# Nanobody mutations against a bacterial UPF0033 domain-containing protein

Target sequence: MNEETKSGEVVDARGMYCPGPLMELIKTIQLKPVGTVLSVLSTDEGSVKDIPAWIQKVGQVHVGTEKKDGYWDVTVKKVK

Starting nanobody (both chains numbered sequentially): EVQLVESGGGLVQAGGSLRLSCVASGITHSLDLVAWYRQPPGNERDWVATILETRTYYADSVKGRFTVSRDNAKNTLYLQMNSLEPEDTATYYCWDLVTLIWGQGTLVTVSS

Computed backbone of the complex, before any changes:
Amino acid sequence: MNEETKSGEVVDARGMYCPGPLMELIKTIQLKPVGTVLSVLSTDEGSVKDIPAWIQKVGQVHVGTEKKDGYWDVTVKKVK
Amino acid sequence: EVQLVESGGGLVQAGGSLRLSCVASGITHSLDLVAWYRQPPGNERDWVATILETRTYYADSVKGRFTVSRDNAKNTLYLQMNSLEPEDTATYYCWDLVTLIWGQGTLVTVSS
Repeated sequence: MNEETKSGEVVDARGMYCPGPLMELIKTIQLKPVGTVLSVLSTDEGSVKDIPAWIQKVGQVHVGTEKKDGYWDVTVKKVK
Repeated sequence: EVQLVESGGGLVQAGGSLRLSCVASGITHSLDLVAWYRQPPGNERDWVATILETRTYYADSVKGRFTVSRDNAKNTLYLQMNSLEPEDTATYYCWDLVTLIWGQGTLVTVSS
């Protein structure tokens, strides 16, 4: 998947500790329309596991997780 | 129908303690992904604590004074608040992170 297919919004949670990045995602995504693609940026290693686990539990789509230079980019699509 | 109902709020003197309860009804899952928030008068809702399955996290402002616990047999989430300060005055809400349902809130007033 290249950068051209990623047109979503960004939740910048770098510098936050668990569960901060997840809580910011939850607060943001509930306010967005179906079809929204969000990227959560996190420097917290726990987010790599916790965010996808929550996404799957609530029935949204985990688009992917990408390791960047010094942080993680976890992408979710709101499907309901 | 899914409902969360907080209780246990009230007026308490600074230095005192209070235990809040949040009873969930109409849910088919355990209270394994849940949070407490509070809204001070005239302010935004602030994060207090979160349970993520076996892990528990607290805001720095309450760490060491507040403890969350739960009784899954009773579908109840608790918040034990010790060493209360006037700054803890707020409406306290529980939030189920699976259904995204909020409770209606219970008011805690801490007087000096």

All structures and binding outcomes here were computed, not measured.

## A35->S, L52->P, L100->K

In the starting nanobody, A35 grazed target M23, L52 packed against target L22 and D50, and L100 rested on target Q30. After these mutations, predicted affinity was far lower. No reliable pose emerged, so the cause was unclear, though proline could have distorted CDR2.

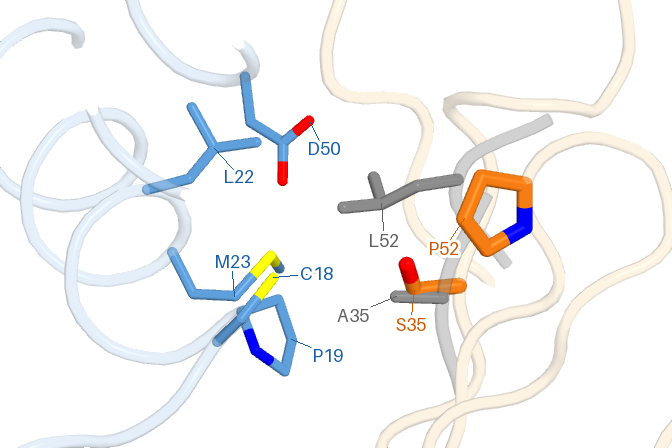
L52->P and A35->S on the earlier pose near target L22, M23 and D50, with old side chains gray, new ones orange and target residues blue. Only one of the repeated predictions is pictured each time, with dashes for its possible hydrogen bonds; a bond that most other predictions lack is treated as absent in the text.

## L33->R, L52->V

L33 in CDR1 lay against target K57, and L52 in CDR2 against target L22 and D50. The modelled interface became weaker. R33 put a positive charge beside target K57, while the shorter V52 lost target L22 and only brushed D50. Repulsion and lost packing may both have contributed.

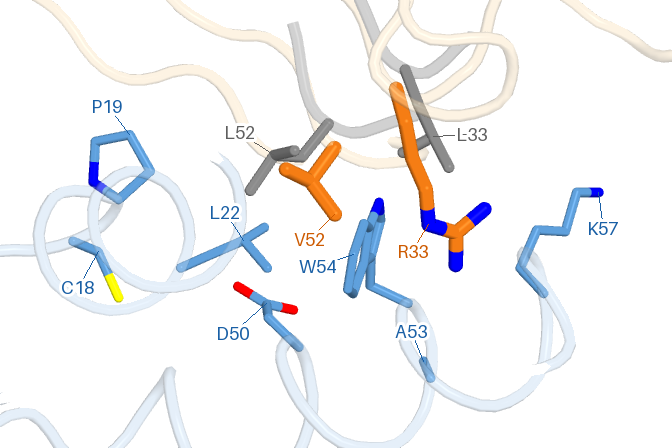
L33->R and L52->V with target L22, D50 and K57.

## L33->D, L52->Y, R55->G

Alongside the same L33 and L52 contacts, this variant altered R55, which formed a salt bridge with target D50. Predicted binding dropped. D33 and the unchanged binder E53 both paired with target K57, and Y52 kept the leucine's packing while hydrogen bonding to the target backbone at D50 and W54. However, G55 made no lasting contact, and binder W95 left target M23. These losses apparently outweighed the new polar bonds.

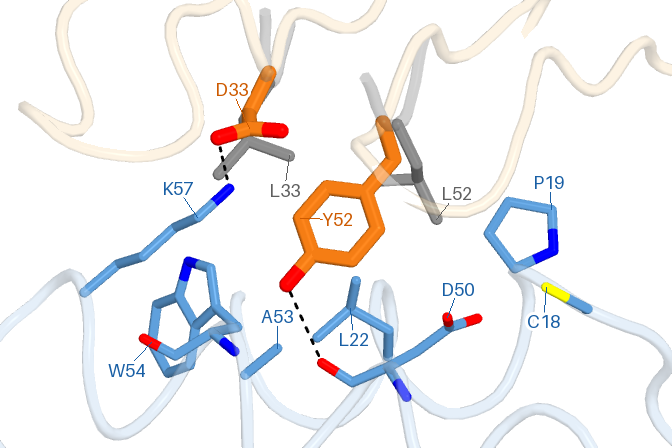
L52->Y and L33->D with target L22, D50, W54 and K57.

## V98->S, L100->K

In CDR3, V98 packed against target K57 and L100 against target Q30. The pair was predicted to be a large setback. The variant could not be placed with confidence, possibly because both mutations traded nonpolar packing for side chains that prefer water.

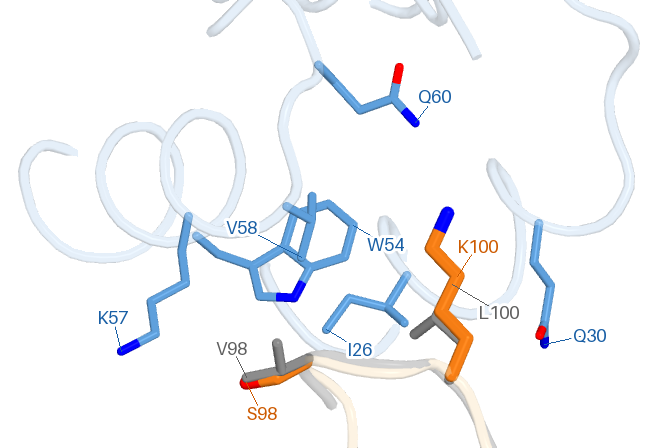
L100->K and V98->S on the earlier pose near target Q30 and K57.

## L52->T, Y57->F, L97->W

L52 touched target L22 and D50, and Y57 covered target C18 and P19. L97 packed on target M23 and I26 and made a backbone hydrogen bond to target W54. With all three replaced, computed affinity was much lower. No dependable pose remained to show which mutation mattered.

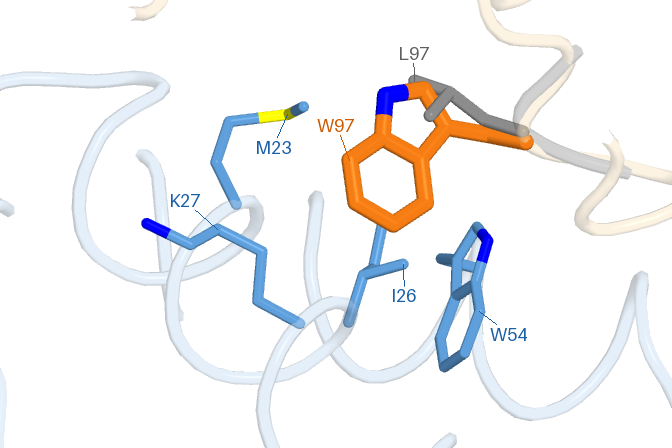
L97->W on the earlier pose beside target M23, I26 and W54.

## L52->Y, Y57->W, L97->W

The same three residues, which spanned the target's C18, P19, L22, M23, I26 and D50, were each enlarged. The interface was predicted to become far weaker, and the pose was again uncertain. Three bulkier aromatics together may have crowded the site.

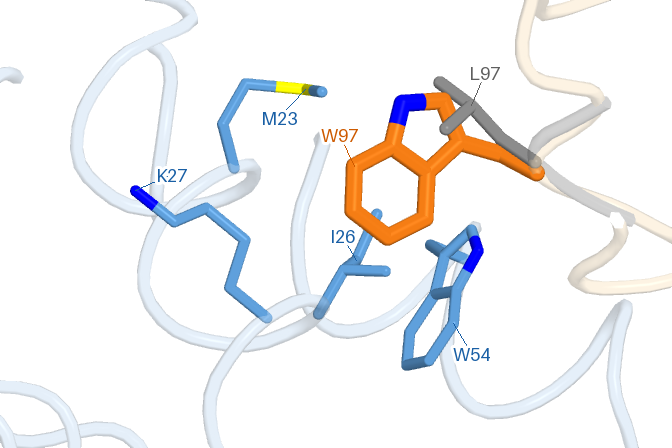
L97->W laid onto the earlier pose near target M23, I26, K27 and W54.

## L33->M, Y57->F

L33 had leaned on target K57, and Y57 on target C18 and P19. Predicted binding rose, making this the best design so far, and both mutations were carried forward. M33 reached target A53 and W54, F57 kept the tyrosine's contacts, and binder D32 gained a salt bridge with target K57. Flexible, nonpolar methionine plausibly fitted this helix better, though its effect was not isolated.

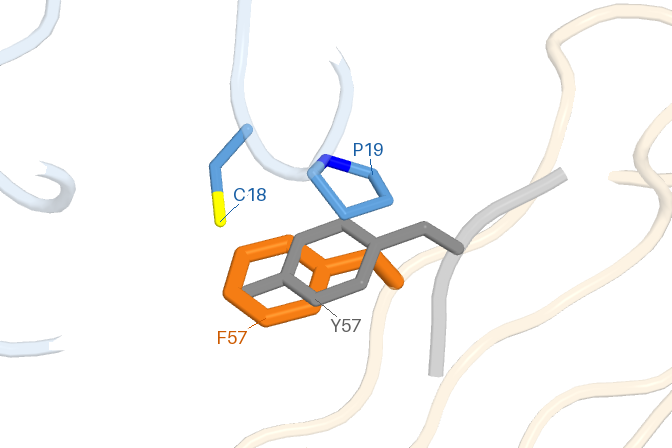
Y57->F beside target C18 and P19.

## L52->I, F57->L, W95->N

In the best design so far, L52 contacted target L22 and D50, F57 target C18 and P19, and W95 target I26. The combination was computed to be a setback. I52 lost target L22, L57 lost target P19, and N95 made no stable contact. Each gave up hydrophobic packing, the likely shared cause.

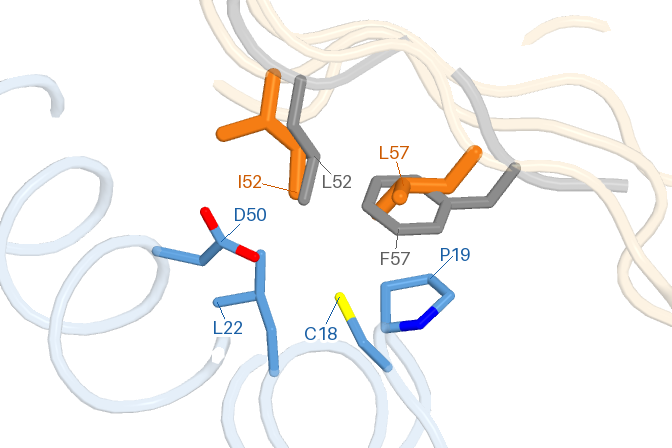
L52->I and F57->L with target C18, P19, L22 and D50.

## L97->W

L97 now packed on target M23 and retained its backbone hydrogen bond to target W54. After this single mutation, predicted affinity was higher, and W97 was carried forward with M33 and F57. The tryptophan kept the hydrogen bond and spread over target P19, L22, M23 and I26, while binder W47 also met target M23. The broad ring probably filled a nonpolar patch that leucine only partly covered. Its earlier failures therefore likely reflected the accompanying mutations or the absence of M33.

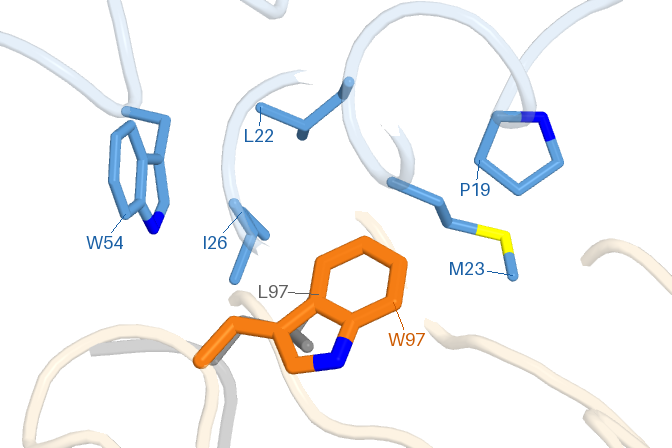
L97->W among target P19, L22, M23, I26 and W54.

## E53->D, L100->V

E53 only skimmed target K57, and L100 packed against target Q30. With both shortened, the modelled interface became weaker. D53 had no persistent contact, while V100 still touched target Q30. Reduced reach might have mattered, but such small contact changes did not clearly explain the result.

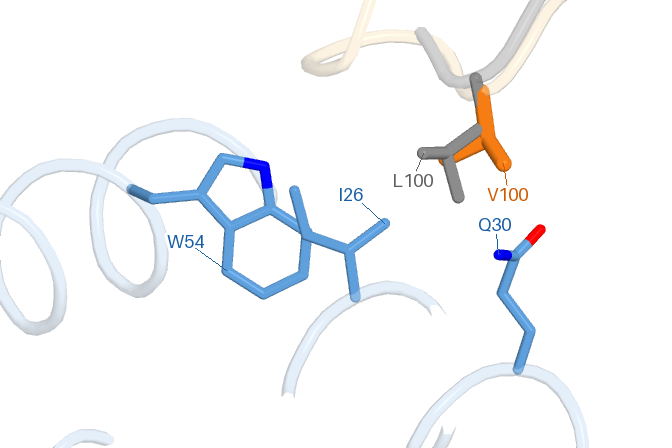
L100->V near target I26, Q30 and W54.

## L100->K

This variant changed only L100, the CDR3 leucine against target Q30. Predicted binding dropped sharply, leaving no credible pose. Lysine may have been poorly tolerated near nonpolar target I26 and V58, where its charge would be costly to bury. This mutation could also have accounted for the two earlier losses that included it.

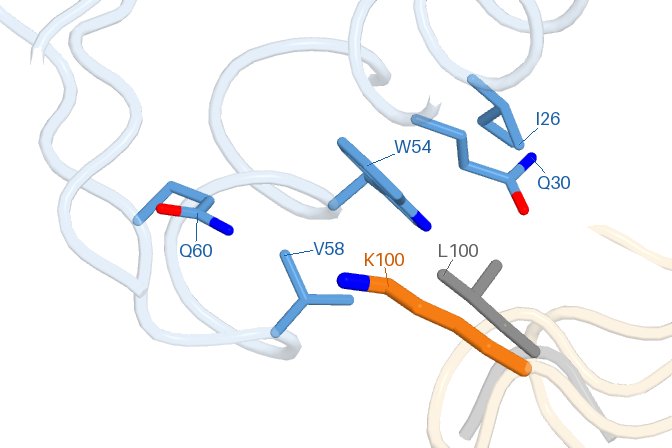
L100->K on the earlier pose near target I26, Q30 and V58.

## M33->Y, E53->H, F57->L

M33 packed along target A53, W54 and K57, E53 lightly touched target K57, and F57 covered target C18 and P19. These mutations were likely a major setback, with no trustworthy pose predicted. A rigid tyrosine may not have fitted where methionine did, and L57 had lost contact with target P19 before, but neither effect was separated.

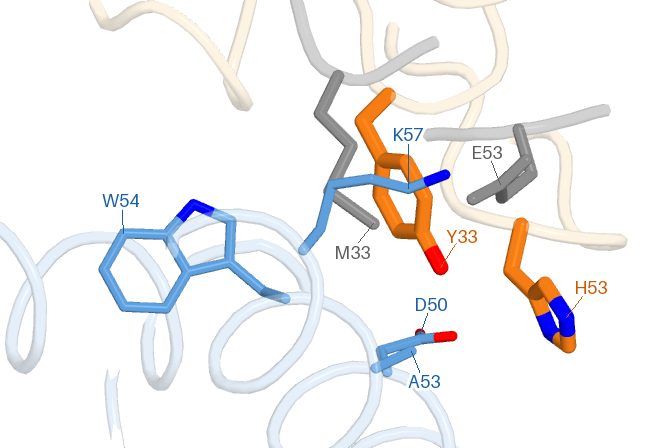
M33->Y and E53->H near target A53, W54 and K57.

## R55->L

R55 in CDR2 held the salt bridge to target D50. After its replacement, expected affinity was far lower, and the binder had no well-defined placement. Leucine cannot pair with a carboxylate, so the charge pair was probably an anchor, consistent with the loss in the variant containing G55.

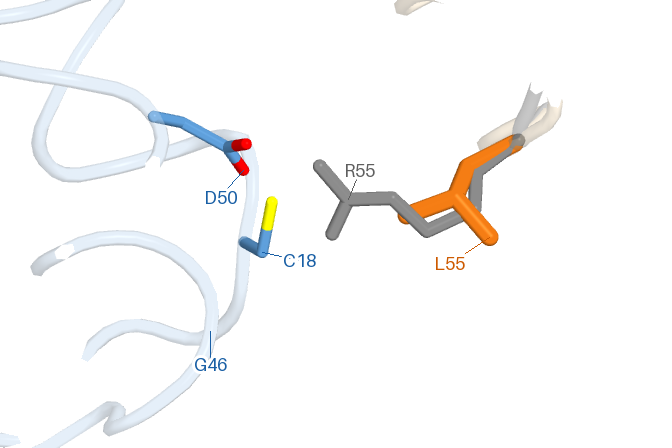
R55->L on the earlier pose near target C18, G46 and D50.

## T50->F

T50 in CDR2 made only glancing contact with target P19. Under this mutation, the computed interface became much weaker. F50 did pack on target P19, but binder W95 lost target I26. The ring may have displaced neighboring packing, although the contacts alone did not explain so large a drop.

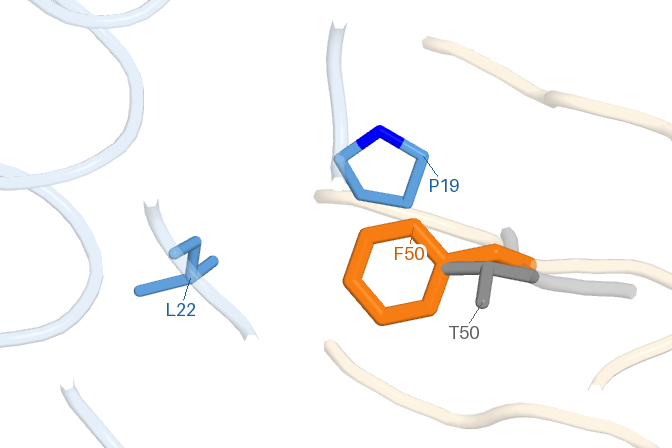
T50->F beside target P19 and L22.

## D32->P, L52->M

D32 formed a salt bridge with target K57, and L52 packed on target L22 and D50. Predicted binding fell steeply, and no convincing pose was found. Proline removed the charge and may have constrained CDR1, but M52 could also have contributed.

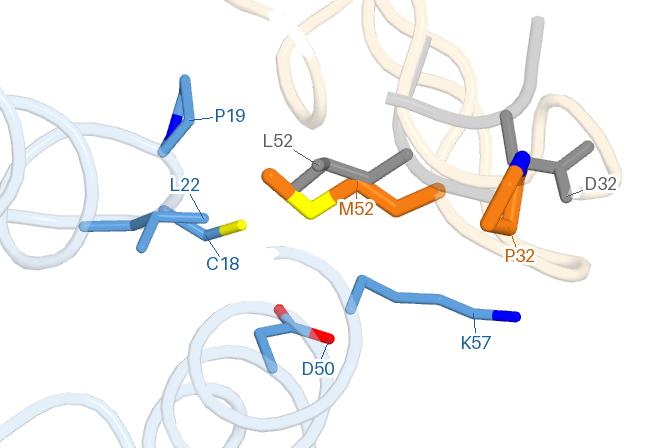
L52->M and D32->P near target L22, D50 and K57.

## F57->Y, V98->I, T99->S

F57 lay on target C18 and P19, V98 touched target K57, and T99 had no regular contact. The set was predicted to be an improvement, and all three were kept. The restored Y57 packed on target C18 and D50 and hydrogen bonded to D50. I98 stayed on target K57, and S99 remained uninvolved. Elsewhere, binder D32 added packing on target K57, and binder Y37 and W95 met target M23, while W47 left M23 and W95 left target I26.

The new hydrogen bond may have helped, but the starting Y57 had lacked it, so its value probably depended on the surrounding mutations. No single mutation could be credited.

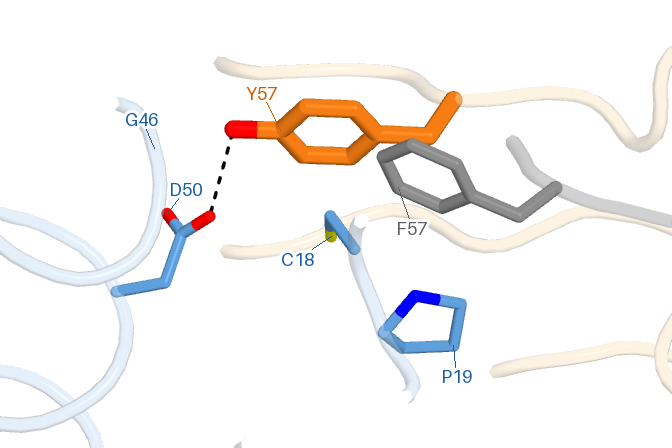
F57->Y with target C18, P19, G46 and D50.

## Final design

The best design overall carried L33->M, L97->W, V98->I and T99->S, with position 57 back at tyrosine. It had a confident modelled interface and far better predicted binding than the start.

Final sequence: EVQLVESGGGLVQAGGSLRLSCVASGITHSLDMVAWYRQPPGNERDWVATILETRTYYADSVKGRFTVSRDNAKNTLYLQMNSLEPEDTATYYCWDWISLIWGQGTLVTVSS

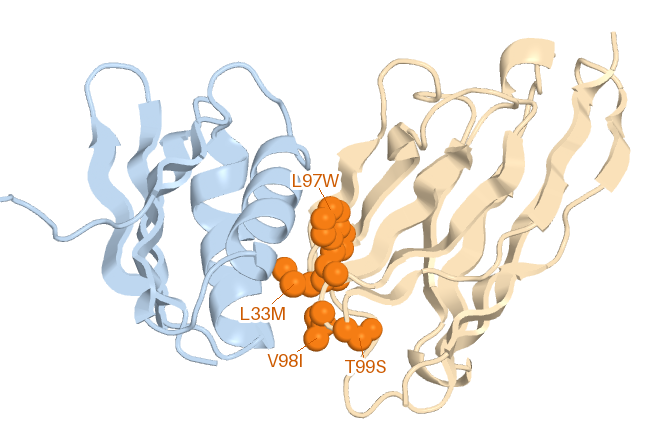
The final complex, with the target pale blue, the binder pale orange and side chains that differ from the start as orange spheres.

## What the predictions favored for this target

The predictions favored broad hydrophobic coverage of target P19, L22, M23 and I26. Binder W97 supplied this and was the only gain isolated by a single mutation. Binder Y37 and W95 added packing on target M23, and binder W47 on target C18 and P19. Leucine was preferred at binder position 100, against target I26 and Q30. Every variant replacing binder L52 fared worse, though it was never changed alone.

Around this patch, the models favored complementary charges: binder R55 with target D50, and binder D32 with target K57. They also favored flexible, nonpolar M33 against target A53, W54 and K57, an aliphatic residue at binder position 98, and an aromatic at 57, where tyrosine could bond to target D50.

The clearest changes to avoid were lysine at binder position 100, leucine in place of R55 and a bulky ring at 50. Evidence from combined mutations also argued against positive charge beside target K57, proline at binder positions 32 or 52, and smaller side chains at 57 or 95.